# An antibody Fv against a Bacteroidales FMN-binding domain-containing protein

The target, an FMN-binding domain-containing protein from Bacteroidales: MKIRNLLLTAAAVTTAAVAMTSGGSADDVMTRSADGTYVVNTTTLAPTVKGYAGATPLKIHIKNDRVVKIEALPNRESHNLFLRAEKGLFGKWTGKHVGEASKQKVDAVSGATYSSNAIKENVKRGLSYYRKHKK

The starting antibody Fv: VH: EVQLVQSGAEVKKPGASVKVSCKASGYTFTTSNMHWVRQAPGQGLEWIGGIDLLLDTTKYRRKFQGRVTMTADTSTSTVYMELSSLRSEDTAVYYCTRVSPRGGNPSLEYWGQGTLVTVSS VL: DVQVTQSPSSLSASVGDRVTITCRSSQSSFIGELNYDLSWYLHKPGKAPQLLIYGASNRASGVPDRFSGSGSGTDFTLTISSLQPEDFATYYCLQLRQSPFTFGQGTKVEIK

The predicted pose of the binder on its target:
């Protein structure tokens, strides 16, 4: 019930995610900043992966082969339940080497199983993309 | 522009195998989620299965499990579907198609031209 | 497995008619809403299927505005507001929420 009442941002999330500026090229999925940080945007990497209400795209920041930051992009999940999943999950990968992070078993956050599983899959796909395409 | 170009028509005998190719261009191949759909004469569209090139995984509809194999060759940007132990009811047009990731609103936006596979004795 | 069932299986109509095709899911609710994963296709003999509507109600690029989609939950509708000669074809709904992905059985639209 509560999850369905969060109509906010679902359109904004979809619009922001879809408005990737360059139309889905490799450069649009992963960028590298001047300081050597890669940012992987998982929006196009998980087309059929959903939480409760929809996709949970992420930006994963990687420097020196370590996950330095995970950032949620707009989504249609329940605000409160997604925040619980975010708080309980992002730290499980942050600070870890990509190899360790890719292998890490991460349990869903109680009460936010669907959002948790979608987040986990987006992280898996983002790290797989980084491994296959970094230079 | 996204293009999916399939191999030409095939005629096979019952019990044989067929391998249909689908060459992709106009997008990043290694992140593709590629699927196969067929239509037998007088029948509707039927999903066969798909291959996820990012994770290197496949999923098949249960009725095809054990008879279908989907593979890819990244050096040629080509996906393949091989169907074995062919029967007359496998006569169909086979399409490759790509899932379009529209912010959580997936669809089969891009299609190959189709490959007719005829199975007759 | 999720089944989607179309109605009617065929219909005859004249140019200019309003045509309505329905698609009903076998499940009343998924984890999340099916309307983000329901799409409509047009299929003519000898051609590849063509995407018309995605996310239950969003028109694909280049699709004329006489095509519209609506619905939520388990019940979805494709509407052609004024049928044109090029619209005779078979129409399919597809759910992409849960594997195996399943098409409706198709609705053949014949022009009188």
């Amino acid at each position: 019930m509560k999850i369905r009442n969060l109509l906010l941002t679902a359109a904004a999330v979809t619009t922001a995610a879809v408005a990737m500026t360059s139309g889905g090229s490799a450069d649009d999925v992963m960028t590298r900043s001047a300081d050597g940080t890669y940012v992987v945007n998982t929006t196009t990497l998980a087309p059929t992966v959903k939480g409760y209400a929809g996709a949970t795209p992420l930006k994963i920041h990687i420097k020196n082969d370590r996950v330095v930051k995970i950032e949620a992009l707009p989504n249609r999940e329940s605000h409160n339940l997604f925040l619980r999943a975010e708080k309980g999950l992002f730290g499980k990968w942050t600070g870890k080497h990509v190899g360790e992070a890719s292998k890490q078993k991460v349990d869903a956050v109680s009460g936010a199983t669907y959002s948790s599983n979608a987040i986990k899959e987006n992280v898996k796909r983002g790290l797989s993309y980084y491994r296959k395409h970094k230079k | 522009e996204v293009q999916l170009v399939q191999s030409g028509a095939e005629v096979k005998k019952p019990g044989a195998s067929v391998k249909v190719s689908c060459k992709a261009s106009g997008y990043t191949f290694t992140t593709s989620n590629m699927h196969w759909v067929r239509q037998a004469p007088g029948q509707g569209l039927e999903w066969i299965g798909g291959i996820d090139l990012l994770l290197d995984t496949t999923k098949y509809r249960r009725k095809f499990q054990g008879r279908v194999t989907m593979t890819a060759d990244t050096s040629t940007s080509t996906v393949y579907m091989e169907l074995s132990s062919l029967r007359s009811e496998d006569t169909a047009v086979y399409y490759c198609t790509r899932v379009s990731p529209r912010g959580g609103n997936p669809s089969l936006e891009y299609w190959g031209q189709g490959t007719l596979v005829t199975v007759s004795s | 497995d999720v089944q989607v069932t179309q109605s009617p299986s065929s219909l005859s109509a004249s140019v200019g008619d309003r045509v309505t095709i329905t698609c009903r899911s076998s499940q009343s609710s998924f984890i999340g809403e099916l309307n983000y994963d329901l799409s409509w296709y047009l299929h003519k003999p000898g051609k590849a299927p063509q995407l018309l509507i995605y996310g239950a109600s969003n028109r694909a690029s280049g699709v004329p505005d006489r095509f519209s989609g609506s619905g939520s939950g388990t019940d979805f509708t494709l509407t052609i507001s004024s049928l044109q000669p090029e619209d005779f074809a078979t129409y399919y709904c597809l759910q992409l929420r849960q594997s195996p992905f399943t098409f409706g059985q198709g609705t053949k639209v014949e022009i009188k």

The site spans target helices carrying L45, Y114 and the stretch from K124 to H133, and loops carrying P47, T48, K50, Y52 and R76. It mixes positive charges with nonpolar surface. Binder residues are marked VH or VL, and unmarked residues belong to the target. Numbering runs sequentially along each chain and follows no antibody scheme.

At the start, VH CDR-H1 and CDR-H2 meet the helices, where VH D52 pairs with R125 and VH D56 with K132. VH CDR-H3 lies against T44, P47 and T48. VL mainly faces the loops, with a salt bridge from VL D37 to K50.

Every structure and binding outcome here is computed rather than measured. Each trial edits the best design so far, called the reference, and is compared with it.

## CDR-H3, CDR-H1 and VL at the target loops

Trial 1 makes the edit VH S100G, and the modelled interface deteriorates sharply. This CDR-H3 serine has no consistent contact with the target, yet the glycine variant cannot be placed reliably on the site. Contacts do not explain the loss. Glycine permits more backbone conformations, so it may loosen the loop that presents VH V99 and VH P101 to P47.

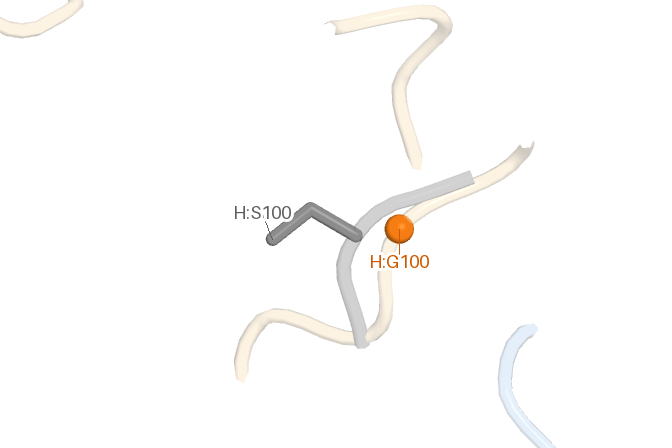
VH S100G, with no target residue near enough to draw; close-ups show the old side chain in gray, the new one in orange and target residues in blue. Here and below, any dashes link polar atoms that lie close in one sampled model; the text goes by what most predictions agree on, which may be fewer bonds.

Trial 2 combines VL I31D with VL L96R and is predicted to weaken binding greatly. In the reference, VL I31 of CDR-L1 rests against Y52 and Y114, while VL L96 of CDR-L3 only grazes T48. The variant has no dependable binding geometry. Aspartate is probably a poor substitute for a hydrocarbon beside aromatic rings, and arginine adds positive charge near an already basic site, but either edit could be responsible.

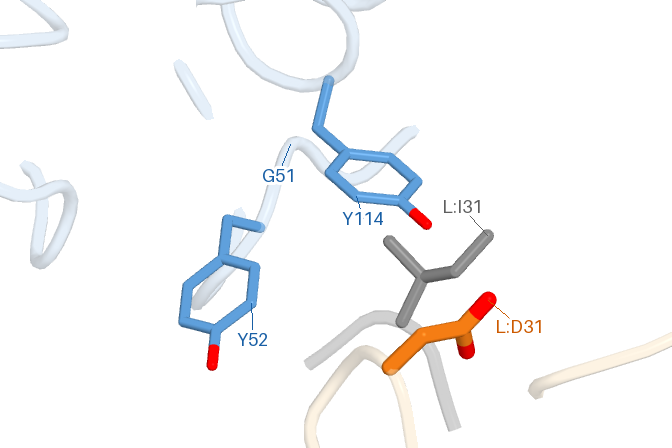
VL I31D with target G51, Y52 and Y114.

With VH G104L and VL D37S, trial 3 underperforms in silico. VH G104 in CDR-H3 makes only glancing contact with K50, A55 and R76, whereas the leucine lies against A55 and forms a backbone hydrogen bond to K50. VH P106 also gains contact with P47. However, VL S37 gives up the salt bridge to K50, and VL I31 leaves Y114. The lost charge pair plausibly outweighs the new packing.

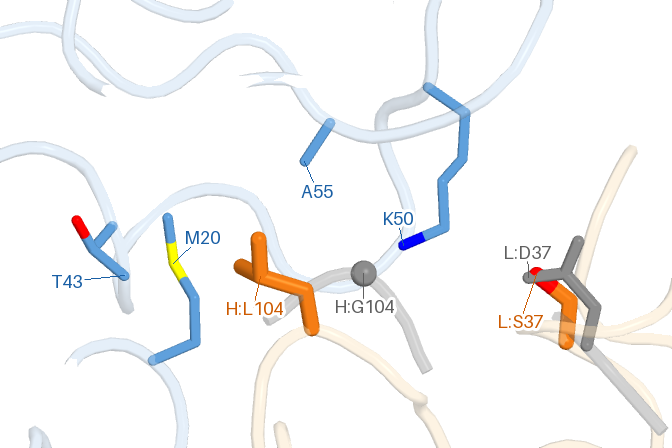
VH G104L and VL D37S with target M20, T43, K50 and A55.

Trial 4, VH N33Q, leaves predicted binding essentially unchanged. The CDR-H1 asparagine brushes P47 and T48, and the longer glutamine reaches far enough to hydrogen-bond to T48. Such a bond may do little more than replace bonds to water. The starting design remains the reference.

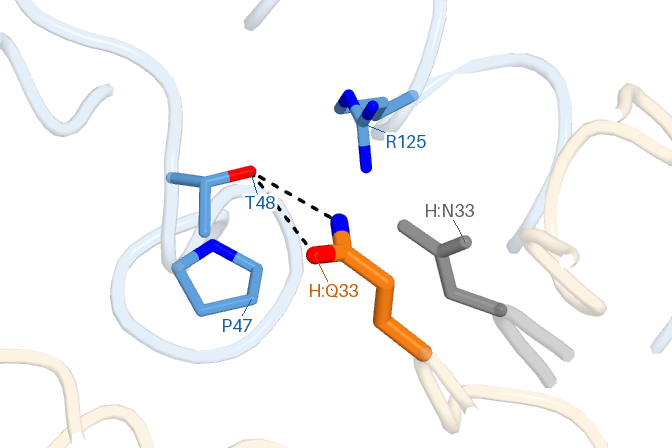
VH N33Q with target P47, T48 and R125.

Trial 5 pairs VH G104L with VH N105D, and the modelled interface improves greatly. Both original residues only skim the target. Now VH L104 nestles against P57, N75 and R76, and VH D105 turns a faint contact with R76 into a salt bridge. The Fv also shifts: VH T31 reaches V29, VH P101 reaches T43, and VL F30 replaces VL I31 against Y114. VH L53 loses its backbone hydrogen bond to K132, and VL R97 its packing against K50.

A nonpolar side chain beside a carboxylate seems well matched to a patch containing proline and arginine. Neither edit is tested alone, so the credit belongs to the pair, and both enter the new reference.

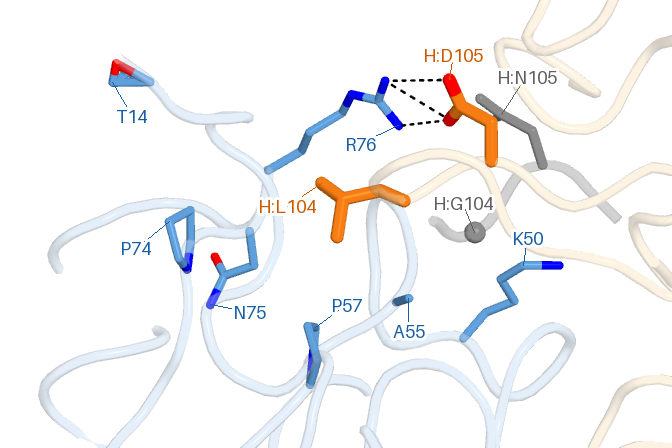
VH G104L and VH N105D with target residues including P57, N75 and R76.

## The helical face and CDR-L3

In trial 6, VH T30S and VH D52Y are predicted to destabilize the complex severely. The reference has a hydrogen bond from VH T30 to H133 and a salt bridge from VH D52 to R125, but the variant finds no convincing placement. Serine keeps a hydroxyl, while tyrosine removes a charge and adds bulk. VH D52Y is therefore the likelier cause, although the trial does not separate the two.

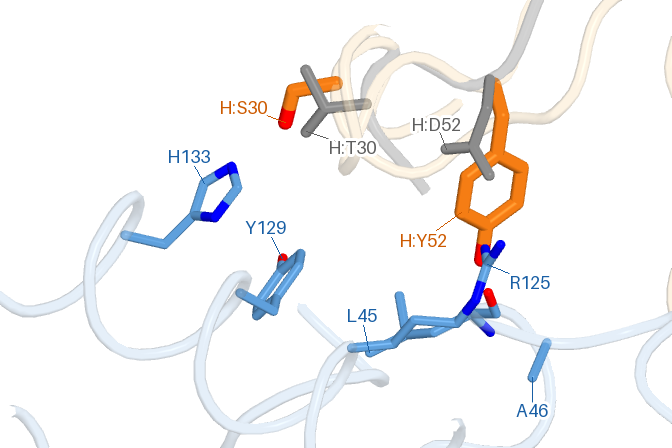
VH D52Y and VH T30S, with the variant laid onto the earlier design's pose, beside target L45, A46, R125, Y129 and H133.

The trial 7 variant, VH L54H, is predicted to bind much more weakly. This CDR-H2 leucine sits among L45, R125, S128 and Y129, with a backbone hydrogen bond to K132. Histidine keeps that bond and the contacts with L45 and Y129, and adds a backbone hydrogen bond to S128. It no longer packs against R125 or S128, and neighboring VH L55 loses K124. A rigid, polar ring may fit this space less well than an aliphatic side chain.

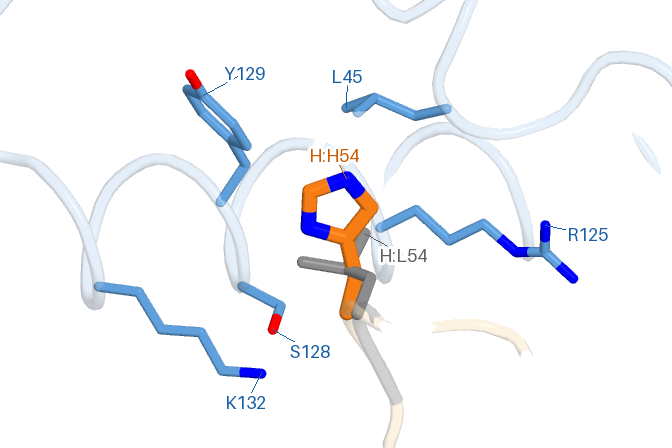
VH L54H with target L45, R125, S128, Y129 and K132.

Trial 8 introduces VL L96I and VL Q98Y, and the modelled interface deteriorates. Little changes at these CDR-L3 positions: VL I96 keeps a marginal contact with T48 but not K50, and VL residue 98 has no lasting partner in either form. Elsewhere, VL F101 loses T48 and VH P101 loses T43, while VH P106 gains P47. The cost may be indirect, perhaps through altered loop shape.

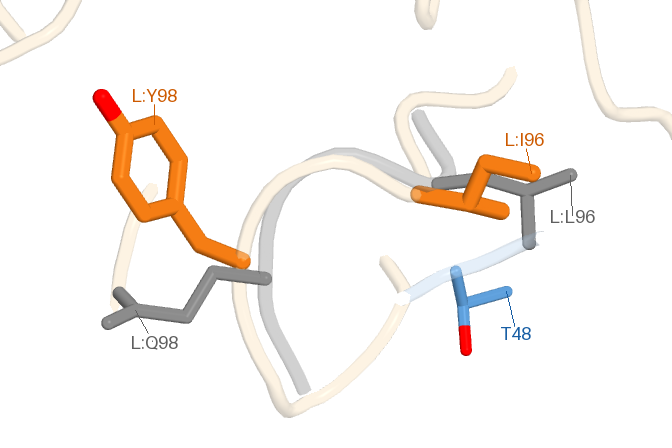
VL L96I and VL Q98Y with target T48.

VH L54V, the edit in trial 9, is predicted to strengthen binding. Valine retains the packing against L45 and R125 and the backbone hydrogen bond to K132. It gives up leucine's packing against S128 and Y129 but gains a backbone hydrogen bond to S128. VH L53 recovers its backbone bond to K132, VH T30 settles against H133 and VH N33 against P47, although VH P101 loses P47.

Histidine also bonds to S128, so that bond alone cannot explain the gain. More likely, a shorter aliphatic side chain lets the loop sit closer to the helix while preserving nonpolar contact. VH L54V joins the reference.

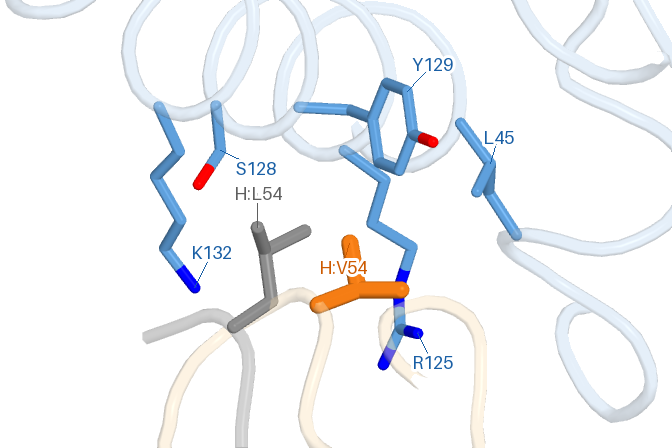
VH L54V with target L45, R125, S128, Y129 and K132.

## Around R76 and K132

Trial 10, VL Y36R, underperforms in silico. The CDR-L1 tyrosine lies against R76. Arginine does too, but brings its own positive charge close to that of the target residue. VL F30 also loses Y52 and Y114, and VL F101 loses T48. Repulsion plausibly disturbs the wider VL surface.

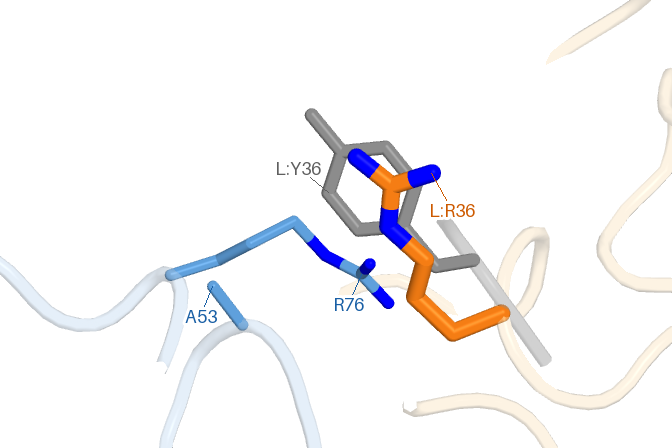
VL Y36R with target A53 and R76.

Trial 11 combines VH D56G with VH D105F and is predicted to destabilize the complex greatly. The edits remove the carboxylates that pair with K132 and R76, respectively, and no reliable bound arrangement emerges. The result suggests that charge pairing helps locate the Fv, without showing which salt bridge matters more. Glycine's flexibility and phenylalanine's bulk may also contribute.

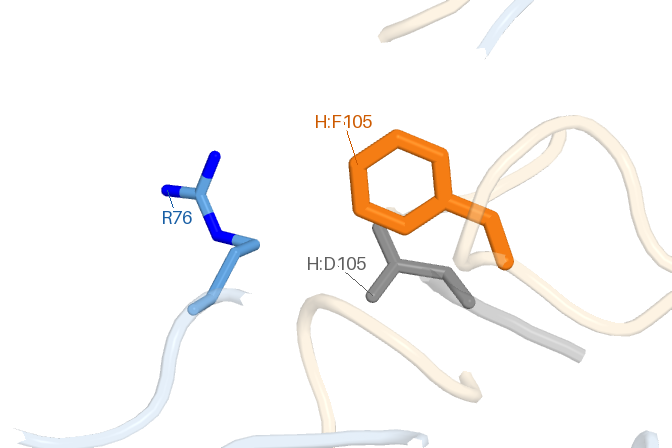
VH D105F with target R76.

## CDR-H2 and the VL loops

With VH V54L and VL Q98Y in trial 12, the modelled interface deteriorates markedly. Leucine regains its packing against S128 and Y129 but loses the backbone bond to S128, while VL Y98 again finds no steady partner. The Fv shifts, so that VH T30 loses its packing against H133, VH N33 against P47 and VH P101 against T43. A restored contact between VH P101 and P47, and a hydrogen bond from VL R97 to the Y52 backbone, do not compensate. This agrees with a preference for valine, though VL Q98Y may share the cost.

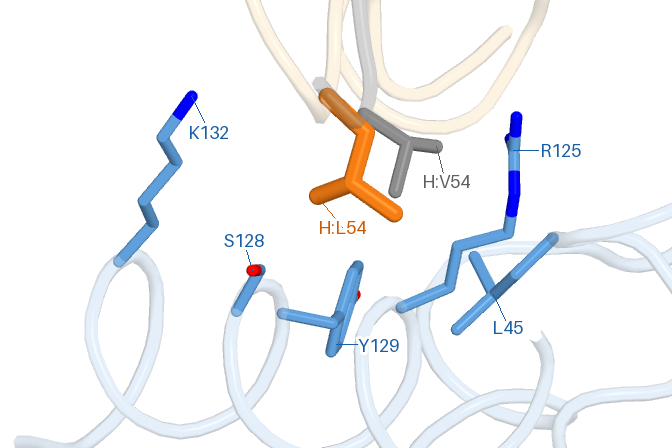
VH V54L with target L45, R125, S128, Y129 and K132.

In trial 13, VH V54L with VL D37S is predicted to weaken binding greatly. Leucine makes the same exchange as in trial 12, the Fv again shifts, and the same VH contacts disappear. In addition, VL S37 scarcely reaches K50, where aspartate supplies both packing and a salt bridge. VL R97 gains a hydrogen bond to the G51 backbone. Both variants containing VL D37S underperform in silico, which suggests that K50 needs its acidic partner, although neither isolates the edit.

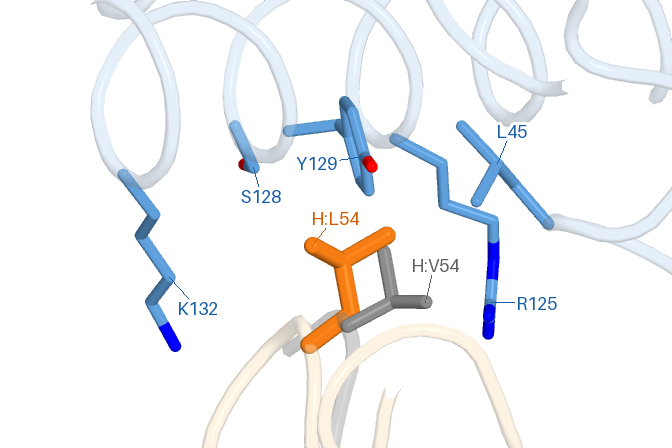
VH V54L beside target L45, R125, S128, Y129 and K132.

The trial 14 variant carries VH V54Y and VL R97E and is predicted to bind far more weakly. In the reference, VH V54 fits against L45 and R125, while VL R97 lightly touches K50, G51 and Y52. The variant's placement is too uncertain to assign contacts. Tyrosine may crowd the helical face, consistent with the histidine result, but the charge reversal in CDR-L3 could also matter.

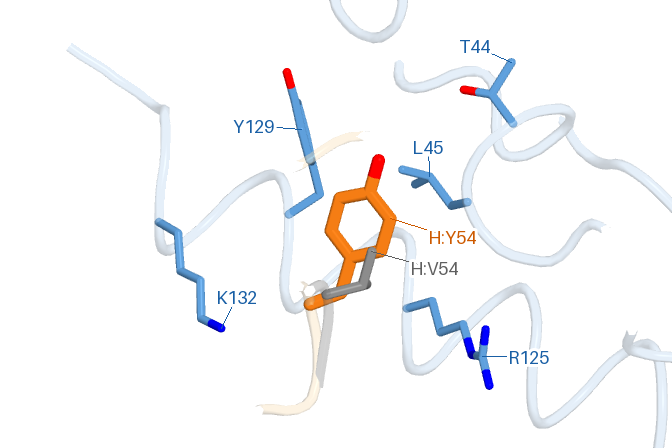
VH V54Y with target T44, L45, R125, Y129 and K132.

## The whole interface

The best design is that of trial 9, carrying VH L54V, VH G104L and VH N105D. It far outperforms the start in silico, and its interface is predicted with confidence.

Its sequence: VH: EVQLVQSGAEVKKPGASVKVSCKASGYTFTTSNMHWVRQAPGQGLEWIGGIDLVLDTTKYRRKFQGRVTMTADTSTSTVYMELSSLRSEDTAVYYCTRVSPRGLDPSLEYWGQGTLVTVSS VL: DVQVTQSPSSLSASVGDRVTITCRSSQSSFIGELNYDLSWYLHKPGKAPQLLIYGASNRASGVPDRFSGSGSGTDFTLTISSLQPEDFATYYCLQLRQSPFTFGQGTKVEIK

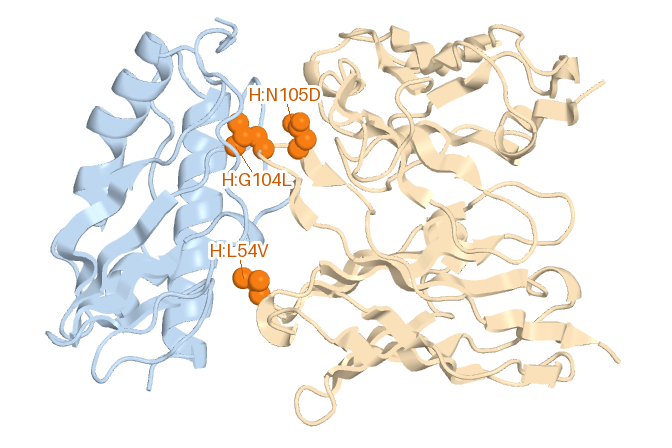
The final complex, with the target in pale blue, the binder in pale orange and the side chains that differ from the start as orange spheres.

The predictions favor a binder that meets this target's basic residues with acidic ones: VH D52 at R125, VH D56 at K132, VH D105 at R76 and VL D37 at K50. Beside these pairs they favor nonpolar side chains of suitable size, with a compact valine at VH 54 against L45 and R125, and a leucine at VH 104, in company with VH D105, against P57, N75 and R76. VH T31, VH L55, VH V99 and VH P101 provide further packing. Aromatic residues support the VL side, with VL F30 at Y52 and Y114, VL Y36 at R76 and VL F101 at T48.

The predictions disfavor a positive charge beside R76, a ring at VH 54 and glycine at VH 100. They also disfavor removing the paired aspartates, though that evidence comes only from combined edits. An added hydrogen bond is not enough by itself: the modelled gains come where side-chain size and charge suit the neighboring surface.